The target is quinol monooxygenase YgiN from Saccharothrix.

Target sequence: MSILVRVEVTVPEAQLDEFRELAEKLTTAIEDEPGTIRYRWFTGKDPSMFVLIEEFVDEDAALDHNRNCGALLEKIATVSTVTRNDVYGTLSDDIKRELESKQGKFTFAPLFD

Starting antibody Fv, with VH and VL each numbered sequentially: VH: EVQLQESGPSLVKPSQTLSLTCSVTGDSVTKFSWSWIRKFPGNKLEYMGYIDLLGDGKYHPSLKSRISITRDTSKNQYYLQLNSVTTEDTATYYCARFFNDYWGQGTSVTVSS VL: DIVLTQSPATLSVTPGDSVSLSCRASQSVSRRLHWYQQKSHESPRLLIKYAKKLESGIPSRFSGSGSGTDFTLSINSVETEDFGMYFCQQARTPLDTFGGGTKLEIK

In silico complex, binder last:
Amino acid sequence: MSILVRVEVTVPEAQLDEFRELAEKLTTAIEDEPGTIRYRWFTGKDPSMFVLIEEFVDEDAALDHNRNCGALLEKIATVSTVTRNDVYGTLSDDIKRELESKQGKFTFAPLFD
Amino acid sequence: EVQLQESGPSLVKPSQTLSLTCSVTGDSVTKFSWSWIRKFPGNKLEYMGYIDLLGDGKYHPSLKSRISITRDTSKNQYYLQLNSVTTEDTATYYCARFFNDYWGQGTSVTVSS
Amino acid sequence: DIVLTQSPATLSVTPGDSVSLSCRASQSVSRRLHWYQQKSHESPRLLIKYAKKLESGIPSRFSGSGSGTDFTLSINSVETEDFGMYFCQQARTPLDTFGGGTKLEIK
């Protein structure tokens, strides 16, 4: 079962250029990442808000992404604030507990098998 | 296909600096993190550290005071420098891609007077 | 540090036997445990990621199980090319550590 992730962030105006550069580097870094199916950034009416949509073949592929891109993910976090992180799919109990222990992180299991 | 090849001296005297090169083909040194791992006599493996996507070294705490891992993006190479070696640093040294899915052949290094 | 203890240190078998190799972690690593094979004069080869995910190109006679602290690598019907060293490795942040290895040898 694939894992879908929606990450919502806000970015101060002074940091927009650096944020866009780091988001572009992340998008490039995942091109050869095994098990990463989709990785796309979106903007809307609020110019300070961005949404990242991710898709991984499974939970392990998502963990591999976090390890591979760890340094870039840490750096982009210095110029943005995650306001919501929604994770959809079948997760192991320990990963589900870890995610649900954090503010703004929500997990959703499949309604139909 | 990704290939890694270690090169450097096979003999180093105590108190000197061990310097090794890993040449990478089939992948860009900037698109992944890259590791150094060593195997001691007696078949013990030690994960020494890695260079991350931003070019920063991350090191095993026991080695932190004397290890440096760097890269040269124009040559598609990354390097291990281990200062102040002793006979206890005698090992086979491997370079590997961060997920340990691709390894070099290994290079045997003896630290001896 | 997370210590990985592999047992037995040596396992002597005849081709065709089925075997299990143990790796025990000093604290939970969840599923962040990987298995490697290393034959004489070769570099390590990744067999299994995340306790039970078989790597591409690895024969299906290899399988992994476990979570938390207790992990097992199983080989159904050992073949002559399977003899060598087997290592477990944990990938829980911040430390990656290896177990001491199990030598699989011909009886």

All structures and binding changes here come from a model's prediction of each variant's interface, not from measurement.

## VH D101K

Q: VH Asp101, in CDR-H3, has no lasting contact with the target. What does D101K do?

A: The variant is predicted to bind more tightly and becomes the incumbent. Lys101 makes no lasting contact either, but the pose shifts. VH Lys31 trades its salt bridges to target Glu31 and Asp32 for packing against Thr28, VH Phe32 and Leu53 gain packing, and VH Asp27 no longer lies near the like-charged target Asp32. The charge reversal may suit this acidic surface, though any effect seems indirect.

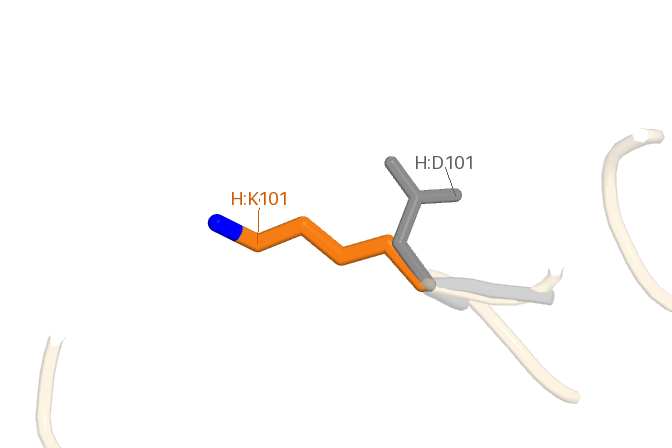
VH D101K, with the old side chain (gray) overlaid on the new pose and side chain (orange); target residues, blue in other close-ups, are too distant to draw. Throughout, dashed lines are the polar contacts of just the one model drawn; a bond that most other predictions lack is treated as absent in the text.

## VH F99L

Q: VH Phe99, in CDR-H3, lies against target Asp32, Glu33, Pro34, Asp64 and Asn68. How does F99L compare?

A: Predicted binding is about the same, so the incumbent stays. In a shifted pose, Leu99 meets target Asp64 and Arg67. Some packing is lost, but salt bridges from VH Lys31 to target Asp32 and from VL Arg31 to target Glu59 may compensate.

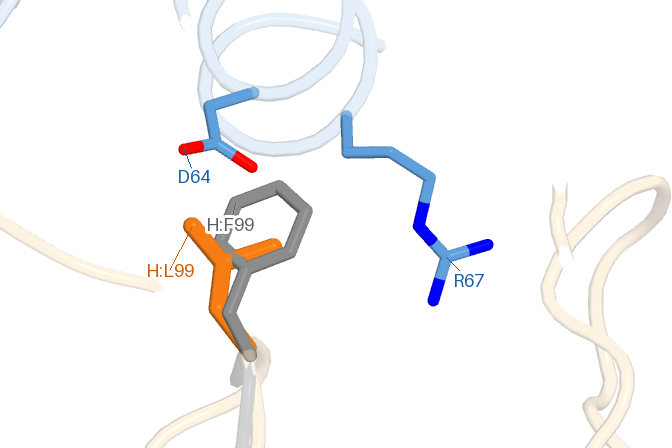
VH F99L beside target Asp64 and Arg67, with the old binder overlaid on the new pose.

## VL D96P

Q: VL Asp96, in CDR-L3, forms a salt bridge with target Arg67. What follows from D96P?

A: The mutation is computed to be favorable and is carried forward. Pro96 only grazes target Arg67, so the contacts do not explain the gain. Proline may steady the loop, or avoid the cost of stripping water from a carboxylate.

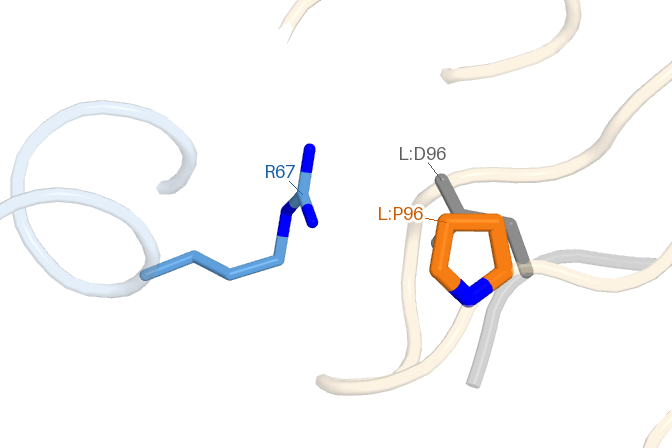
VL D96P beside target Arg67.

## VL S30L

Q: In CDR-L1, VL Ser30 hydrogen-bonds to target Asp60. How does S30L fare?

A: It underperforms in silico and is dropped. Leu30 just brushes target Asp60 and Leu63, which probably does not repay the loss of the hydroxyl's hydrogen bond.

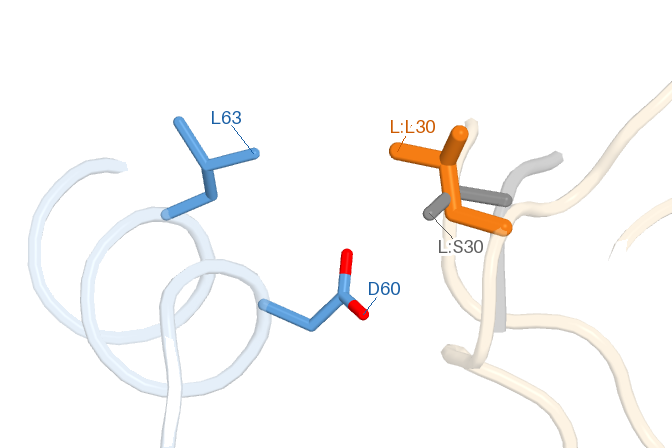
VL S30L with target Asp60 and Leu63.

## VH S33E

Q: VH Ser33, in CDR-H1, makes only faint contact with target Asp32 and Asn68. What happens with S33E?

A: The calculation strongly disfavors it, and serine stays. The variant cannot be placed reliably on the target, so its contacts are unknown. A longer, negative side chain may crowd this spot or repel nearby acidic groups.

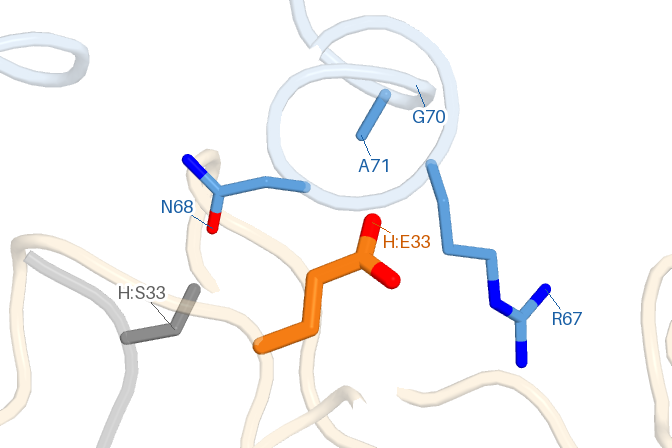
VH S33E with target Arg67, Asn68, Gly70 and Ala71.

## VH F98Y

Q: VH Phe98, in CDR-H3, rests against target Arg67 and Asn68. What does the added hydroxyl of F98Y do?

A: It is predicted to impair binding and is not kept. Tyr98 still meets target Asn68 but no longer packs against Arg67. That loss may outweigh the contacts that VL Lys49, Tyr50 and Arg92 gain with target Pro34, Gly35 and Arg67, respectively.

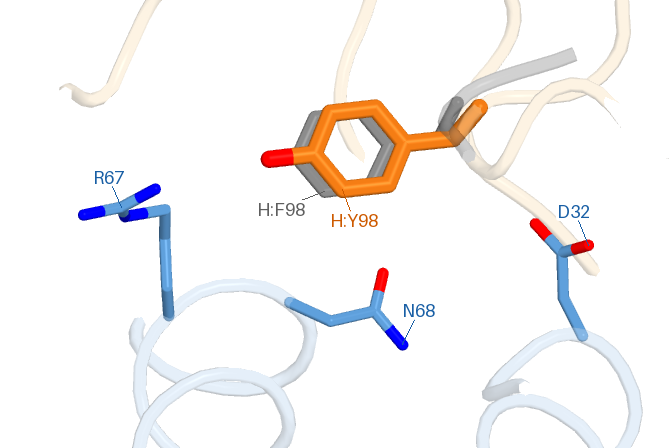
VH F98Y with target Asp32, Arg67 and Asn68.

## VL R32Y

Q: VL Arg32, in CDR-L1, lies along target Asp60 and Leu63 and forms a salt bridge with Asp64. What is the effect of R32Y?

A: The variant is predicted to bind far more weakly, and the incumbent stands. No dependable pose emerges. Tyrosine lacks arginine's positive charge, which plausibly matters beside these target aspartates.

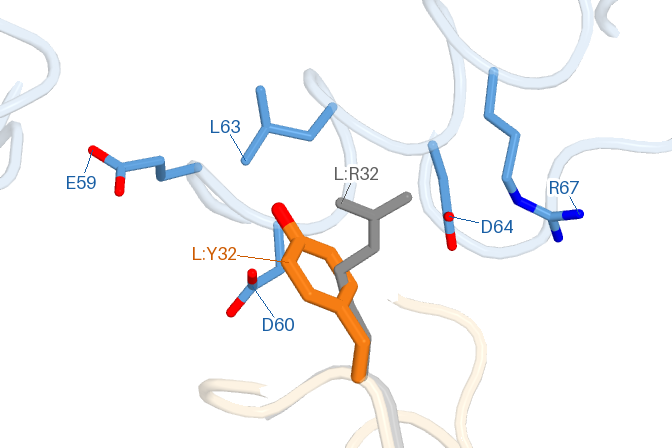
VL R32Y overlaid on the earlier pose, with target Glu59, Asp60, Leu63, Asp64 and Arg67.

## VH F99H

Q: VH Phe99 in CDR-H3 spans target Asp32, Glu33, Pro34, Asp64 and Asn68. How does a different ring, through F99H, compare?

A: It is computed to be highly unfavorable and is discarded. The bound arrangement becomes uncertain. Since leucine is tolerated here and the more polar histidine is not, hydrophobicity seems to matter more than having a ring.

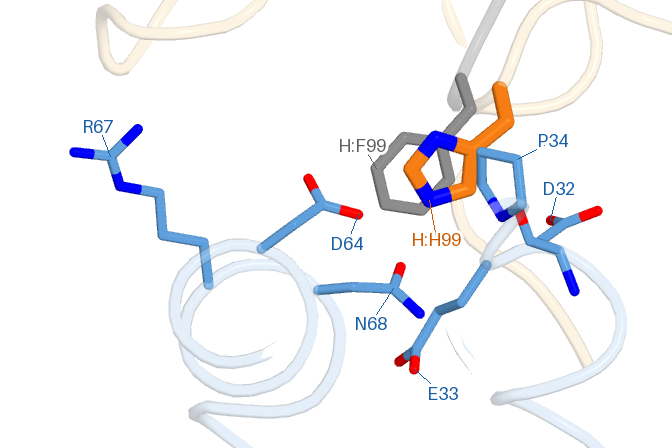
VH F99H among target Asp32, Glu33, Pro34, Asp64, Arg67 and Asn68.

## VH F98H

Q: What about F98H, replacing the neighboring VH phenylalanine that contacts target Arg67 and Asn68?

A: This variant underperforms by a wide margin in silico, so Phe98 remains. There is no trustworthy pose to inspect. Together with the tyrosine result, the outcome suggests a preference for a wholly nonpolar ring.

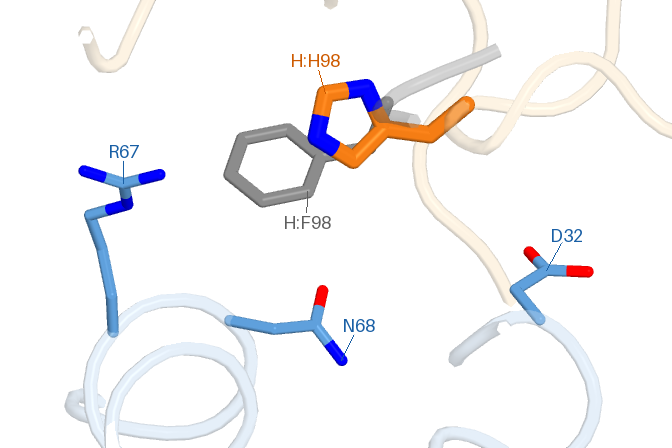
VH F98H with target Asp32, Arg67 and Asn68.

## VL A91G

Q: VL Ala91, in CDR-L3, makes a backbone hydrogen bond to target Arg67. What comes of removing its methyl group with A91G?

A: The mutation is predicted to improve binding and joins the incumbent. Gly91 keeps the hydrogen bond, while VL Arg32 loses its salt bridge to target Asp64. The contacts offer no clear explanation, but glycine may give the loop more room or freedom to settle around target Arg67.

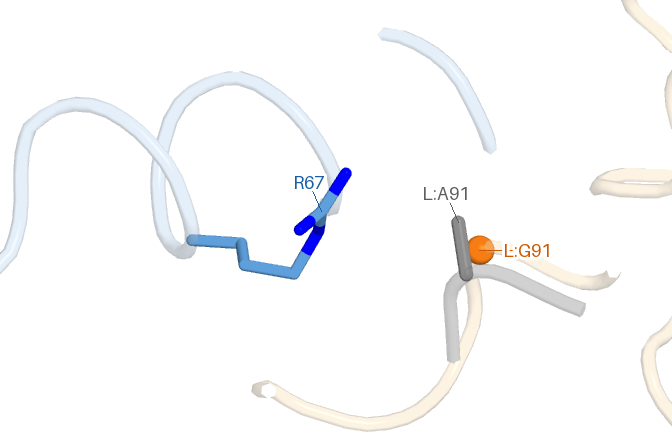
VL A91G beside target Arg67.

## VH S33Q

Q: VH Ser33 in CDR-H1 skims target Asp32 and Asn68. How does the uncharged replacement S33Q fare?

A: It is predicted to impair binding severely and is set aside. Gln33 hydrogen-bonds to target Asn68, but VH Phe32, Leu53 and Phe98 lose their packing against target Ala29, Cys69 and Arg67, respectively. VL Arg32 regains its bridge to target Asp64 yet approaches the like-charged Arg67. With glutamate also disfavored, size is the likely shared problem.

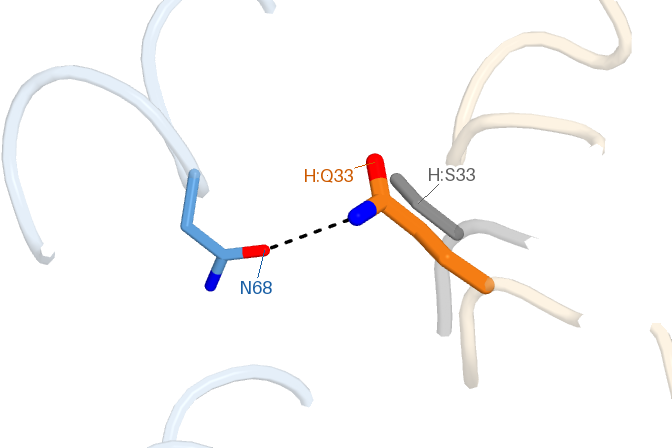
VH S33Q beside target Asn68.

## VL R92Y

Q: VL Arg92, in CDR-L3, has only a glancing contact with target Arg67. What does R92Y change?

A: The calculation finds little difference, and arginine is retained. Tyr92 has no persistent target contact, suggesting that this side chain contributes little.

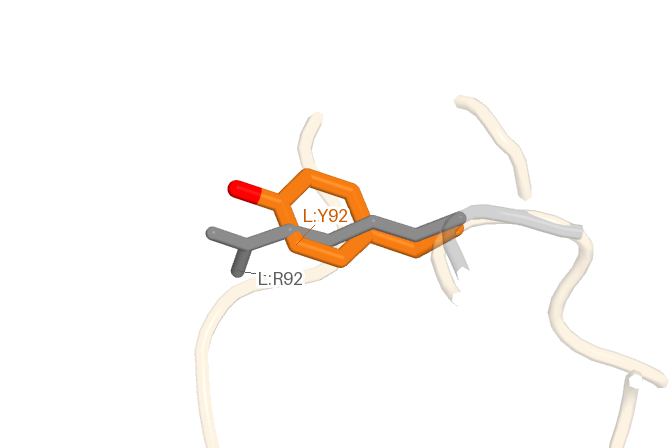
VL R92Y, with no target residue near enough to draw.

## VL K53R

Q: In CDR-L2, VL Lys53 just reaches target Val57. How does K53R compare?

A: It is computed to be roughly neutral and is not adopted. Arg53 packs against target Val57 and hydrogen-bonds to its backbone, and VL Lys49 gains a hydrogen bond to the backbone of target Pro34. These bonds may do little more than replace bonds to water.

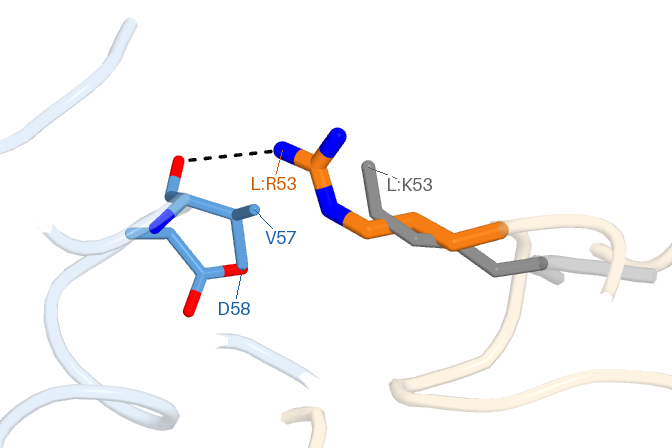
VL K53R with target Val57 and Asp58.

## VH V29I

Q: VH Val29, in CDR-H1, does not consistently touch the target. What happens with V29I?

A: The variant performs about as well as the incumbent in silico, and valine stays. Ile29 also remains off the target, which may explain the tolerance, although VH Phe32 loses its packing against target Ala29.

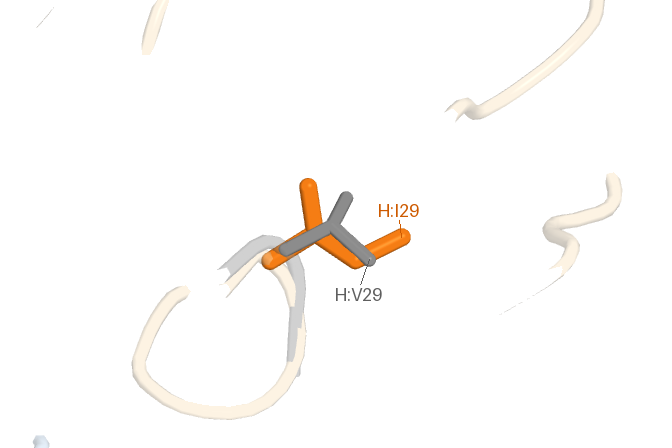
VH V29I, with no target residue within drawing range.

## VL G91R

Q: VL Gly91 in CDR-L3 holds target Arg67 through a backbone hydrogen bond. What does G91R do?

A: The variant is predicted to bind more weakly, so glycine is kept. Arg91 only brushes target Asp64 and Arg67. Target Arg67 loses its backbone bonds from VL positions 91 and 94 and its packing with VH Phe98, though it gains a bond from the VL Arg92 backbone. Glycine leading both alanine and arginine suggests that space is tight, and a positive charge may add repulsion.

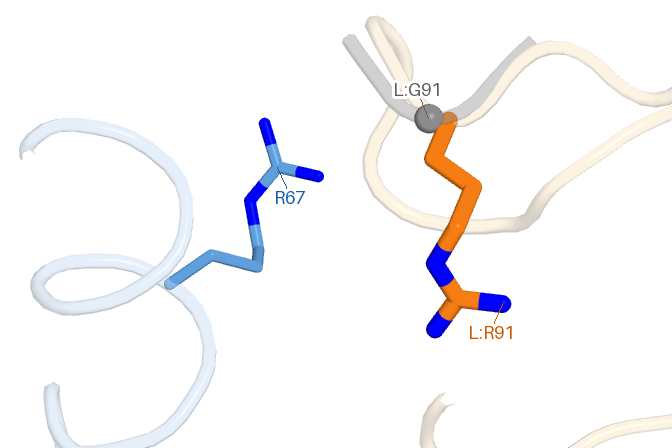
VL G91R beside target Arg67.

## VH L54Y

Q: VH Leu54, in CDR-H2, sits against target Ala71, Leu72 and Lys75. How does L54Y fare?

A: It is strongly disfavored by the calculation, leaving the incumbent unchanged. The model settles on no reliable complex. A bulkier, rigid ring with a polar tip may fit this helical surface less well than leucine does.

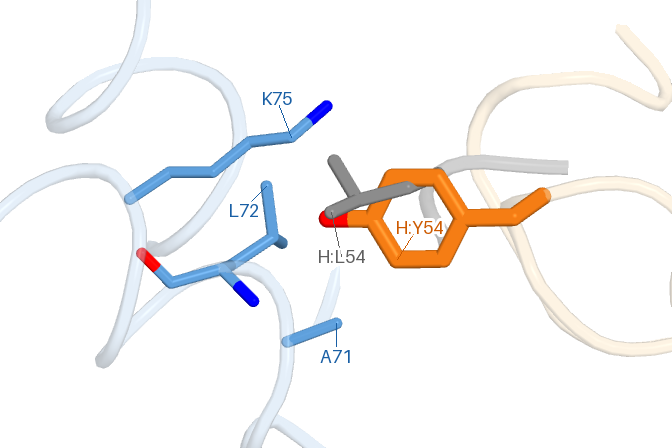
VH L54Y with target Ala71, Leu72 and Lys75.

## VL P94N

Q: The backbone of VL Pro94, in CDR-L3, hydrogen-bonds to target Arg67. What is the effect of P94N?

A: Predicted binding is essentially unchanged, and proline stays. Asn94 makes the same bond, which probably explains why the side chain can be exchanged.

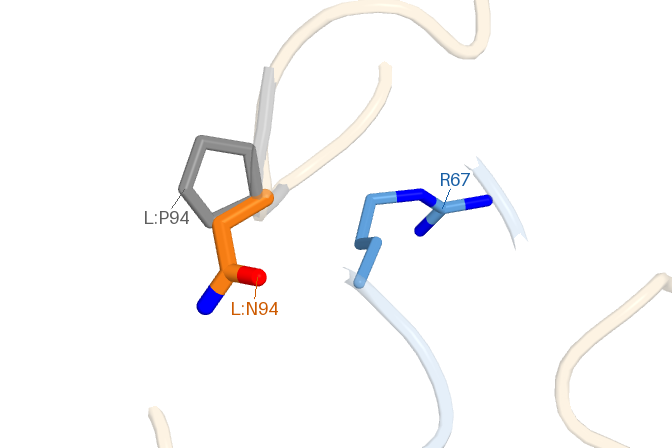
VL P94N beside target Arg67.

## The resulting design

The best design carries VH D101K, VL D96P and VL A91G, and is predicted to bind far more tightly than the starting Fv.

Its sequence: VH: EVQLQESGPSLVKPSQTLSLTCSVTGDSVTKFSWSWIRKFPGNKLEYMGYIDLLGDGKYHPSLKSRISITRDTSKNQYYLQLNSVTTEDTATYYCARFFNKYWGQGTSVTVSS VL: DIVLTQSPATLSVTPGDSVSLSCRASQSVSRRLHWYQQKSHESPRLLIKYAKKLESGIPSRFSGSGSGTDFTLSINSVETEDFGMYFCQQGRTPLPTFGGGTKLEIK

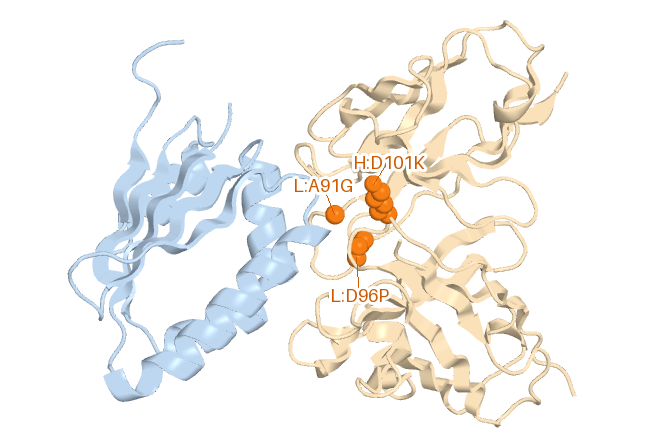
The final complex, with the target in pale blue, the binder in pale orange and the mutated side chains as orange spheres.

## What this target wants from a binder

The predictions favor nonpolar side chains at the center of the interface. VH Phe98, against target Arg67 and Asn68, is preferred to tyrosine or histidine. VH position 99, near target Asp64, accepts phenylalanine or leucine but not histidine. VH Phe32, Leu53 and Leu54 extend the packing over the helices bearing target Ala29 and Leu72, with leucine much preferred to tyrosine at VH position 54.

The target's acidic residues are modelled with positive or hydrogen-bonding partners: VH Arg97 for target Asp32, VL Ser30 and Arg32 for target Asp60, and VL Tyr50 for target Asp64. Lysine is favored over aspartate at VH position 101 even without direct contact.

Around target Arg67, the predictions favor backbone hydrogen bonds from VL positions 91 and 94, with glycine at 91 and proline in place of the salt-bridging aspartate at 96. They argue against long side chains at VH position 33 or VL position 91, and against giving up the hydroxyl of VL Ser30 or the charge of VL Arg32.